# Shaping a minibinder against a DUF3237 protein

The target was a DUF3237 domain-containing protein from Sphingomonadales. Its site was a stretch of β-sheet, flanked by loops from both ends of the chain.

Target sequence: MTPFGQPPLFSLRVLVEAPAALDPASGGPVRLVRITGGTVSGGLSGAILPGGTDWQELGPDGAIGIEARYLLELDSGARVELQSRGLRGAGASGFWSSIWLRTADSAHAALNQAQYLGLGRKLDDCVAIDVFALPQL

The starting minibinder, 69 residues long: MDPDSPNLVPRVIRLRFSDGRERRVIAVYDPETGELVLLLAKDRRGRIVFIGRVDPEDARRAREELARL

A model of the two together, with the target as the first chain:
């Protein structure tokens, strides 16, 4: 039994706009991807609020550094801040990210204590991310 | 059955890096092949972050520690 032999704790479908690069001609070295919405399903259920960002760094080999921050609004109305840092290898269809959550909602206070690993894939109209628990250090 | 799922396992190990530092890290690896996919550690603020470039000797030591599990 492994964390990856089980369903993810929750999944995200992140709606994004096309990247806006610092240098439009080259598409780099940094670009902003705006988050316009999306869904959360599984152990957390709700929506992704618009207004978040993913600041991406284009590396010399085509690798893409990912640094995202956005809010979730769960079905209860509770809000959860999500921060993510990851790397997509050159030519890769998927990426890994380290995910941190923070909430002021007392019913979800345990989220502030846990650490998560995201497995993401870029789809045609969203970024799909499956989120798994990491063991405590 | 999910034929596309990786069979990876996260494990906490104690690793002495080639620079002399000893840290508890999370190793994500394939237990069937022994392939090390990721190393993660806490940064100064307590957040789990990827160890970006893994020295080949550090990767070898991590695989040795995982083999003891």
């Amino acid at each position: 039994m492994t964390p990856f032999g089980q369903p993810p704790l929750f999944s995200l479908r992140v709606l994004v706009e096309a990247p806006a690069a610092l240098d439009p001609a080259s598409g780099g070295p940094v670009r902003l991807v705006r988050i316009t919405g999306g869904t959360v399903s599984g152990g957390l259920s709700g929506a992704i609020l618009p207004g978040g960002t993913d600041w991406q760094e284009l590396g010399p080999d085509g690798a893409i550094g990912i640094e995202a921050r956005y809010l979730l609004e769960l079905d209860s109305g509770a809000r959860v801040e999500l921060q993510s840092r990851g790397l997509r290898g050159a030519g890769a269809s998927g990426f890994w990210s380290s995910i941190w959550l923070r909430t002021a909602d007392s019913a979800h206070a345990a989220l502030n204590q846990a650490q998560y690993l995201g497995l993401g894939r870029k789809l045609d109209d969203c970024v799909a991310i499956d989120v798994f628990a990491l063991p405590q250090l | 059955m999910d034929p596309d799922s990786p069979n990876l396992v996260p494990r906490v190990i104690r690793l002495r890096f080639s620079d002399g530092r000893e840290r508890r890290v999370i190793a994500v690896y394939d237990p069937e092949t022994g392939e090390l996919v990721l190393l993660l550690a806490k940064d100064r603020r307590g957040r789990i972050v990827f160890i970006g470039r893994v020295d080949p000797e550090d990767a070898r030591r991590a695989r040795e520690e995982l083999a003891r599990l």

The binder began with four strands and a loop facing target F4, W96, W100, L117 and the tail from L134 to L137. Every structure and outcome here was computed, not measured. Each variant was made from, and compared with, the best so far: the working design.

## 1. Positions 9 and 10

The first variant changed V to A at position 9 and P to R at position 10, in the binder's first strand. V9 had grazed target F4, while P10 lay against F4 and P135. Binding was predicted to weaken sharply, and no reliable complex emerged. A long, charged arginine probably suited those nonpolar rings poorly, though either mutation could have contributed.

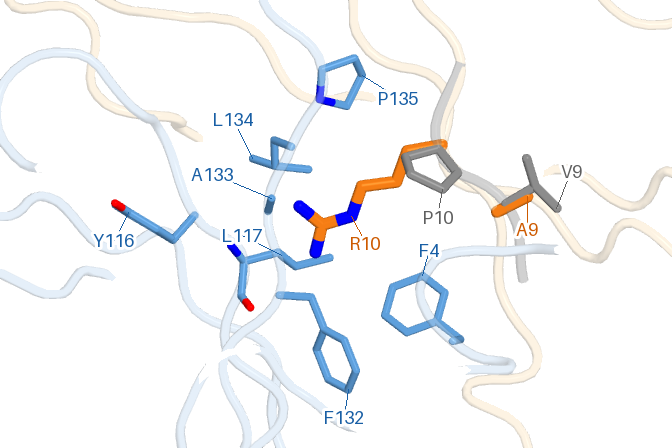
P to R at position 10 and V to A at position 9, overlaid on the earlier pose near target F4 and P135, with old side chains gray, new ones orange and target residues blue. Only one of the repeated predictions is pictured each time, with dashes for its possible hydrogen bonds; the discussion ignores those that don't recur across predictions.

## 2. Positions 10 and 38

Next came P to W at position 10 and L to W at position 38. P10 had touched target F4 and P135; L38, in the third strand, rested on W96 and L117. This variant was expected to be a weaker binder. W10 kept both partners, but W38 lost L117, and a new backbone hydrogen bond between binder L8 and target F4 did not compensate. The large rings may have fitted awkwardly.

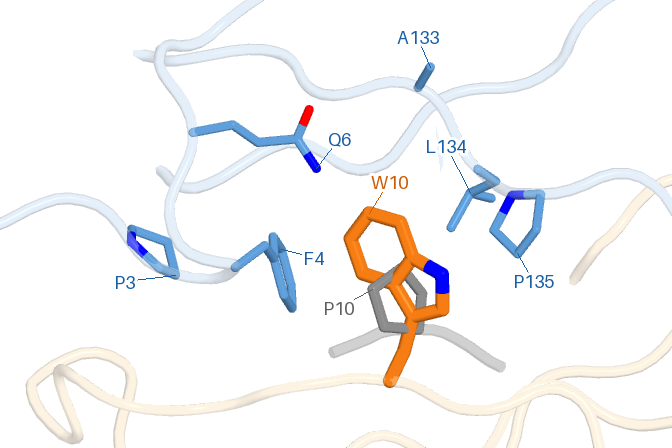
P to W at position 10, beside target F4 and P135.

## 3. Position 50

Binder F50, in the fourth strand, lay across target W96, S97, S98 and L117. Changing F to H at position 50 was predicted to weaken binding. H50 traded that packing for contact with L87 and a backbone hydrogen bond to S98, while binder R53 formed a salt bridge with target D61. These gains apparently did not repay the lost nonpolar contact.

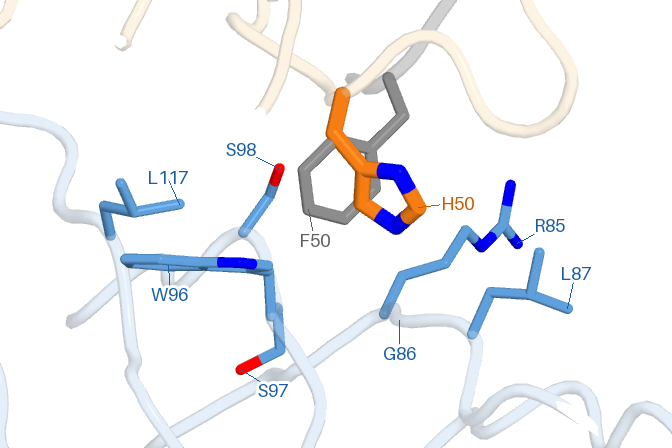
F to H at position 50, among target L87, W96 and S98.

## 4. Positions 26 and 52

This variant combined I to V at position 26 with G to D at position 52. I26, in the second strand, had touched target L134, P135 and L137; G52, in a loop, had no lasting partner. The pair was predicted to be advantageous and entered the working design. V26 gave up L134, and D52 made no consistent contact, so the contacts left the gain unexplained.

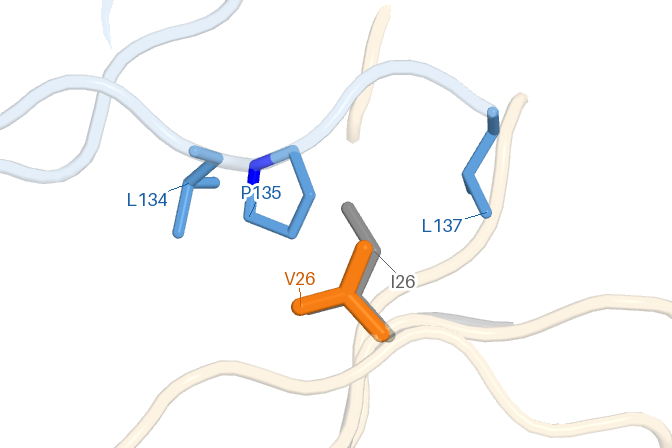
I to V at position 26, beside target L134, P135 and L137.

## 5. Positions 9 and 10

Here the mutations were V to I at position 9 and P to K at position 10. V9 had brushed target F4, and P10 met F4 and P135. A much weaker binder was expected, with no dependable placement on the target. As with arginine, a charge beside nonpolar rings was the likelier culprit, although it was not tested alone.

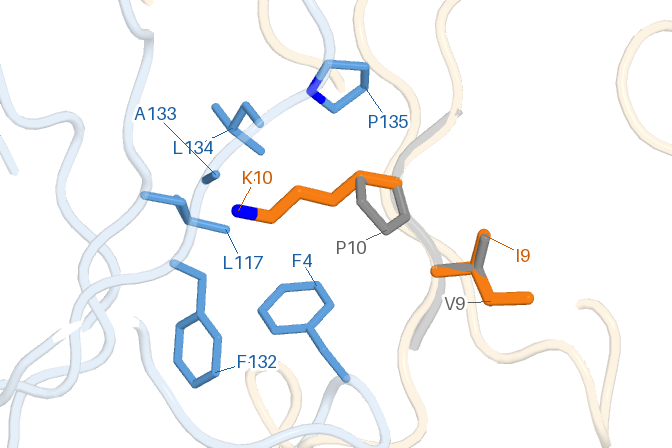
P to K at position 10 and V to I at position 9, overlaid on the earlier pose near target F4 and P135.

## 6. Positions 42 and 50

K to Y at position 42 accompanied F to Y at position 50. K42, in the third strand, had touched target L137 and hydrogen-bonded to its backbone; F50 covered W96, S97, S98 and L117. The pair was predicted to be severely damaging, leaving no convincing complex. Losing lysine's grip on the tail, or accommodating a hydroxyl at position 50, might have been responsible.

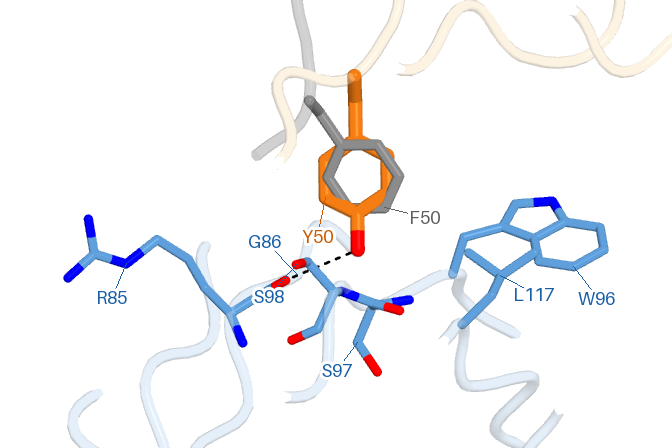
F to Y at position 50, near target W96, S98 and L117.

## 7. Positions 24 and 50

The next mutations were R to W at position 24 and F to S at position 50. R24, in the second strand, had leaned on target L137, and F50 on W96, S97, S98 and L117. Predicted binding weakened greatly, and the binder could not be placed reliably. Serine may have been too short to replace the ring, or tryptophan too bulky beside the tail.

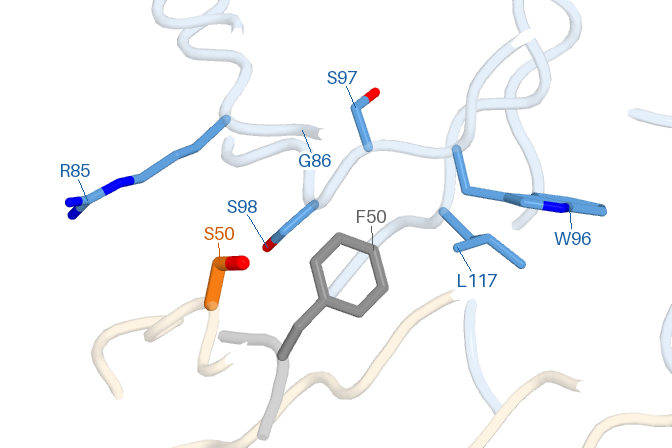
F to S at position 50, near target W96, S98 and L117.

## 8. Positions 8 and 38

This variant paired L to I at position 8 with L to E at position 38. L8, in a loop, had touched target P3, F4 and W96, with a backbone hydrogen bond to P3; L38 sat on W96 and L117. It was expected to be a far weaker binder and yielded no trustworthy arrangement. Burying glutamate's charge against hydrophobic residues seemed the more probable cause.

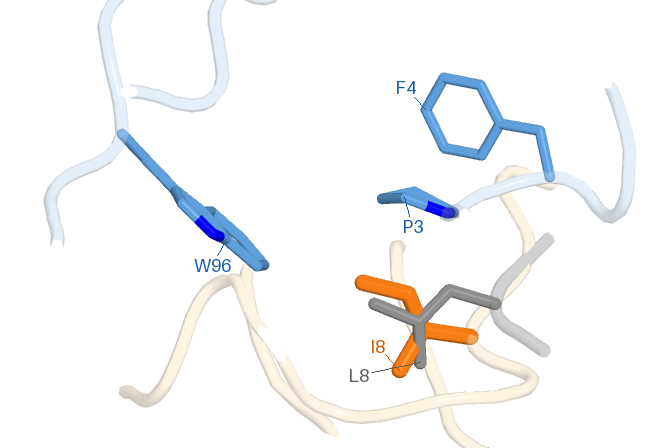
L to I at position 8, beside target P3, F4 and W96.

## 9. Positions 25 and 42

V to I at position 25 came with K to Y at position 42. V25, in the second strand, had scarcely reached target L137, whereas K42 touched it and bonded to its backbone. The mutations were predicted to weaken binding drastically, again without a reliable complex. Both variants carrying Y42 had fared this way, suggesting, without proving, that the lysine mattered.

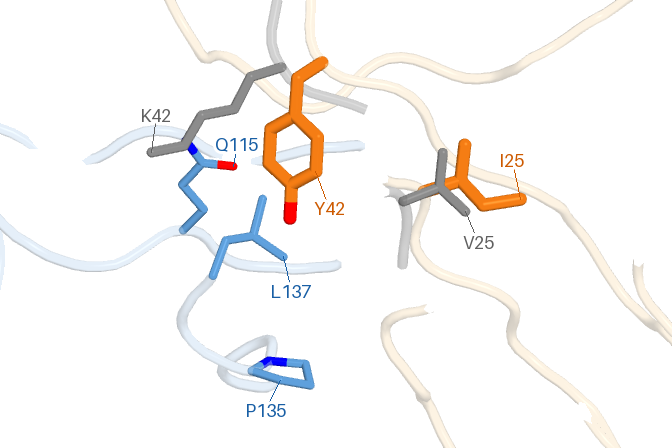
K to Y at position 42 and V to I at position 25, near target Q115, P135 and L137.

## 10. Positions 5 and 38

Then came S to L at position 5 and L to V at position 38. S5, in a loop, had skimmed target P3, and L38 pressed on W96 and L117. A weaker binder was predicted. L5 only brushed M1 and P3, while V38 held no lasting contact. Valine, one carbon shorter than leucine, probably could not reach the patch.

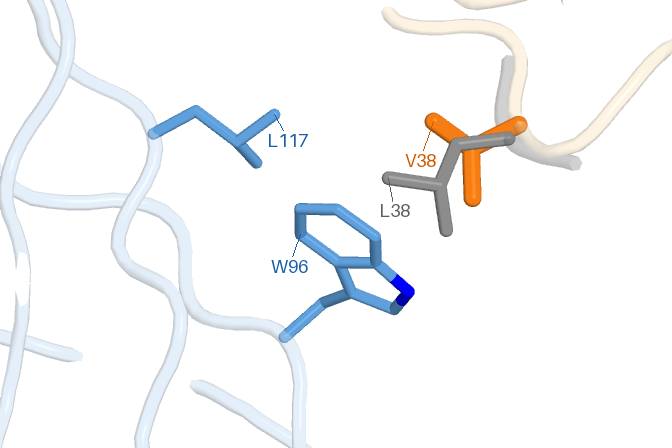
L to V at position 38, facing target W96 and L117.

## 11. Positions 8 and 49

L to I at position 8 was combined with V to S at position 49. L8 had contacted target P3, F4 and W96, bonding to P3's backbone; V49, in the fourth strand, grazed S98. The pair was predicted to strengthen binding and was carried forward.

I8 kept the packing without the backbone bond, and S49 hydrogen-bonded to target R85. Binder F50 left its packing against W96 and S98 for R85 and G86, gaining a backbone bond to R85, while binder I48 lost its backbone bond to S98. The new polar links plausibly helped, though neither mutation was isolated.

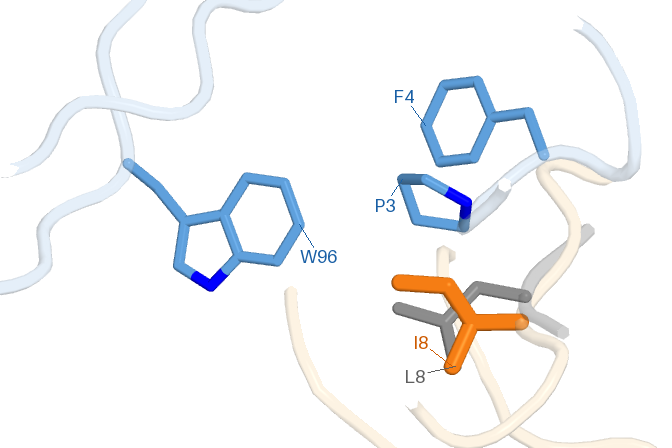
L to I at position 8, against target P3, F4 and W96.

## 12. Position 38

Binder L38 still rested on target W96 and L117. On its own, L to Y at position 38 was predicted to be highly damaging, and no credible complex formed. Together with the paired tests of tryptophan, glutamate and valine, this suggested a need for leucine's particular size and nonpolar shape.

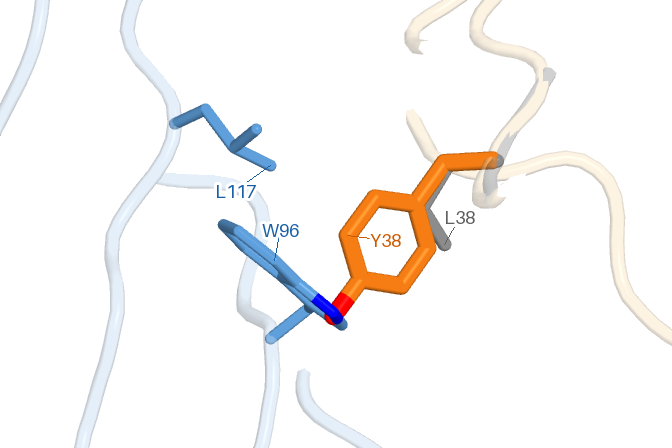
L to Y at position 38, overlaid on the earlier pose beside target W96 and L117.

## 13. Positions 5 and 10

This variant made S to A at position 5 and P to V at position 10. S5 had lightly touched target M1; P10 lay against F4 and P135. It was expected to bind far more weakly. A5 settled against M1 and V10 kept proline's partners, but binder V28 lost target F4, and binder F50 lost S97. Proline's rigid ring may have positioned the surrounding sheet, something hydrophobicity alone could not do.

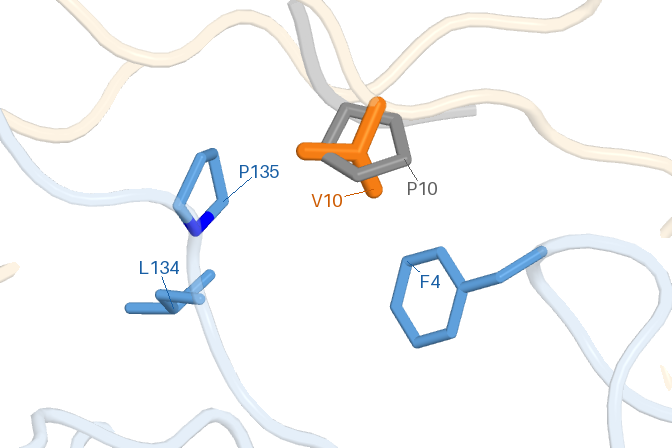
P to V at position 10, near target F4, L134 and P135.

## 14. Positions 8 and 48

I to L at position 8 joined I to G at position 48. I8 had touched target P3, F4 and W96; I48, in the fourth strand, contacted Q115 and L137 and made a backbone bond to W100. Binding was predicted to weaken substantially, with no reliable placement. Leucine had served at position 8 before, so suspicion fell on glycine, which removes a side chain and tends to loosen strands.

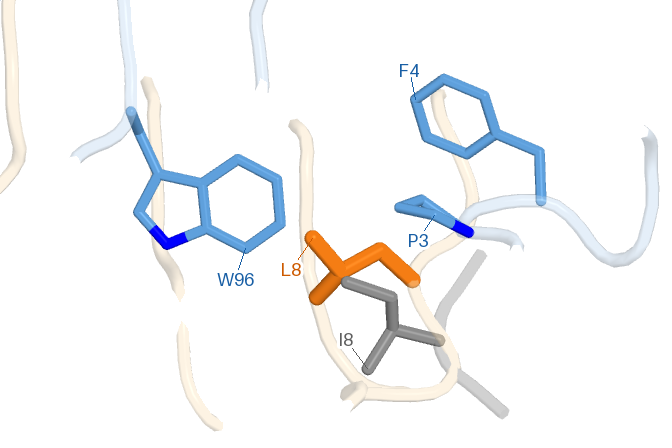
I to L at position 8, beside target P3, F4 and W96.

## 15. Position 50

Binder F50 now lay against target R85, G86, L87 and S97, with backbone bonds to R85 and S98. F to Q at position 50 was predicted to strengthen binding, giving a new working design.

Q50 kept both backbone bonds and added side-chain hydrogen bonds to S98 and the backbones of R85 and W96. Binder M1, S49 and D52 gained contacts with target L119, W100 and L87, respectively. Glutamine's flexible amide, both donor and acceptor, probably reached partners that a rigid histidine or short serine could not, although those were tried before S49 was present.

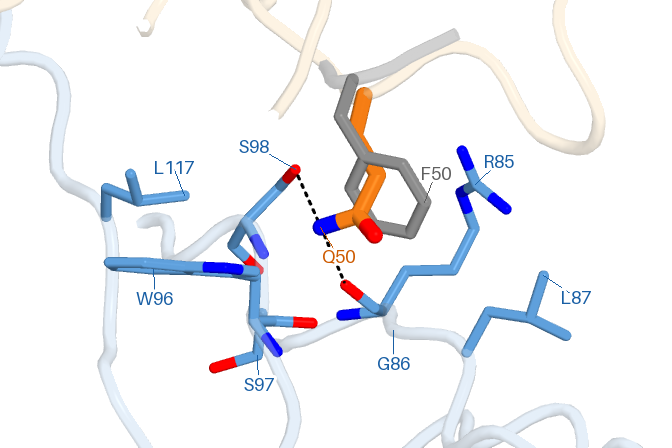
F to Q at position 50, among target R85, W96 and S98.

## 16. Position 26

Binder V26 touched target P135 and L137. V to I at position 26 was predicted to be tolerated, with essentially no change, and valine stayed. I26 regained L134 to no evident benefit. This hinted that D52 had supplied the gain in variant 4, though the background had since changed.

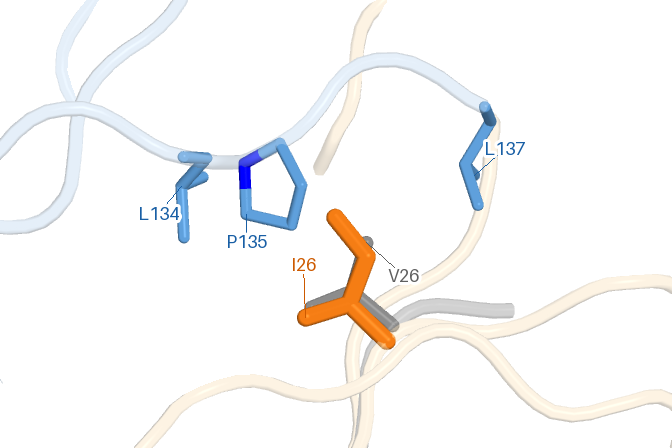
V to I at position 26, beside target L134, P135 and L137.

## What this target wants from a binder

Variant 15 was the best overall, carrying I8, V26, S49, Q50 and D52. Its interface was confidently modelled, and it was expected to be a far stronger binder than the start.

Final sequence: MDPDSPNIVPRVIRLRFSDGRERRVVAVYDPETGELVLLLAKDRRGRISQIDRVDPEDARRAREELARL

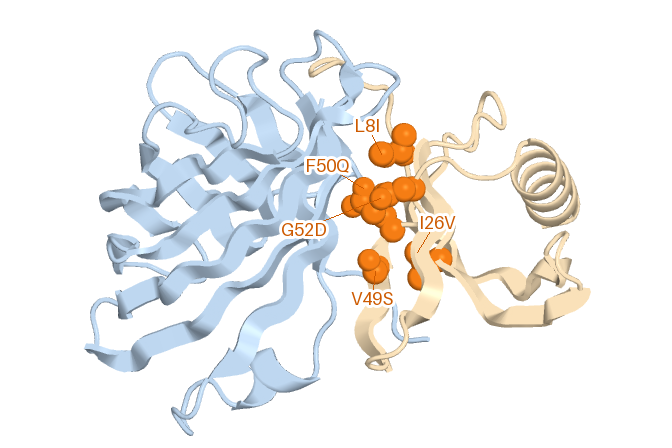
The final complex, target pale blue and binder pale orange, with side chains that differ from the start as orange spheres.

The predictions favored snug nonpolar packing over much of the site: binder I8 and P10 on target F4, and L38 on W96 and L117. Along the target's tail, valine or isoleucine served at position 26, with binder R24, K42 and I48 surrounding L137.

Near target R85 and S98, they favored well-placed polar groups: a small hydroxyl at binder position 49 and a glutamine amide at 50. In the final model, binder D52 and R53 added salt bridges to target R85 and D61, respectively.

The predictions argued against replacing binder P10 or L38, whether with charged, aromatic or other small nonpolar residues, and against tyrosine at 42, glycine at 48 and histidine at 50. Most of these warnings came from paired mutations; only tyrosine at 38 and histidine at 50 were predicted to be damaging on their own.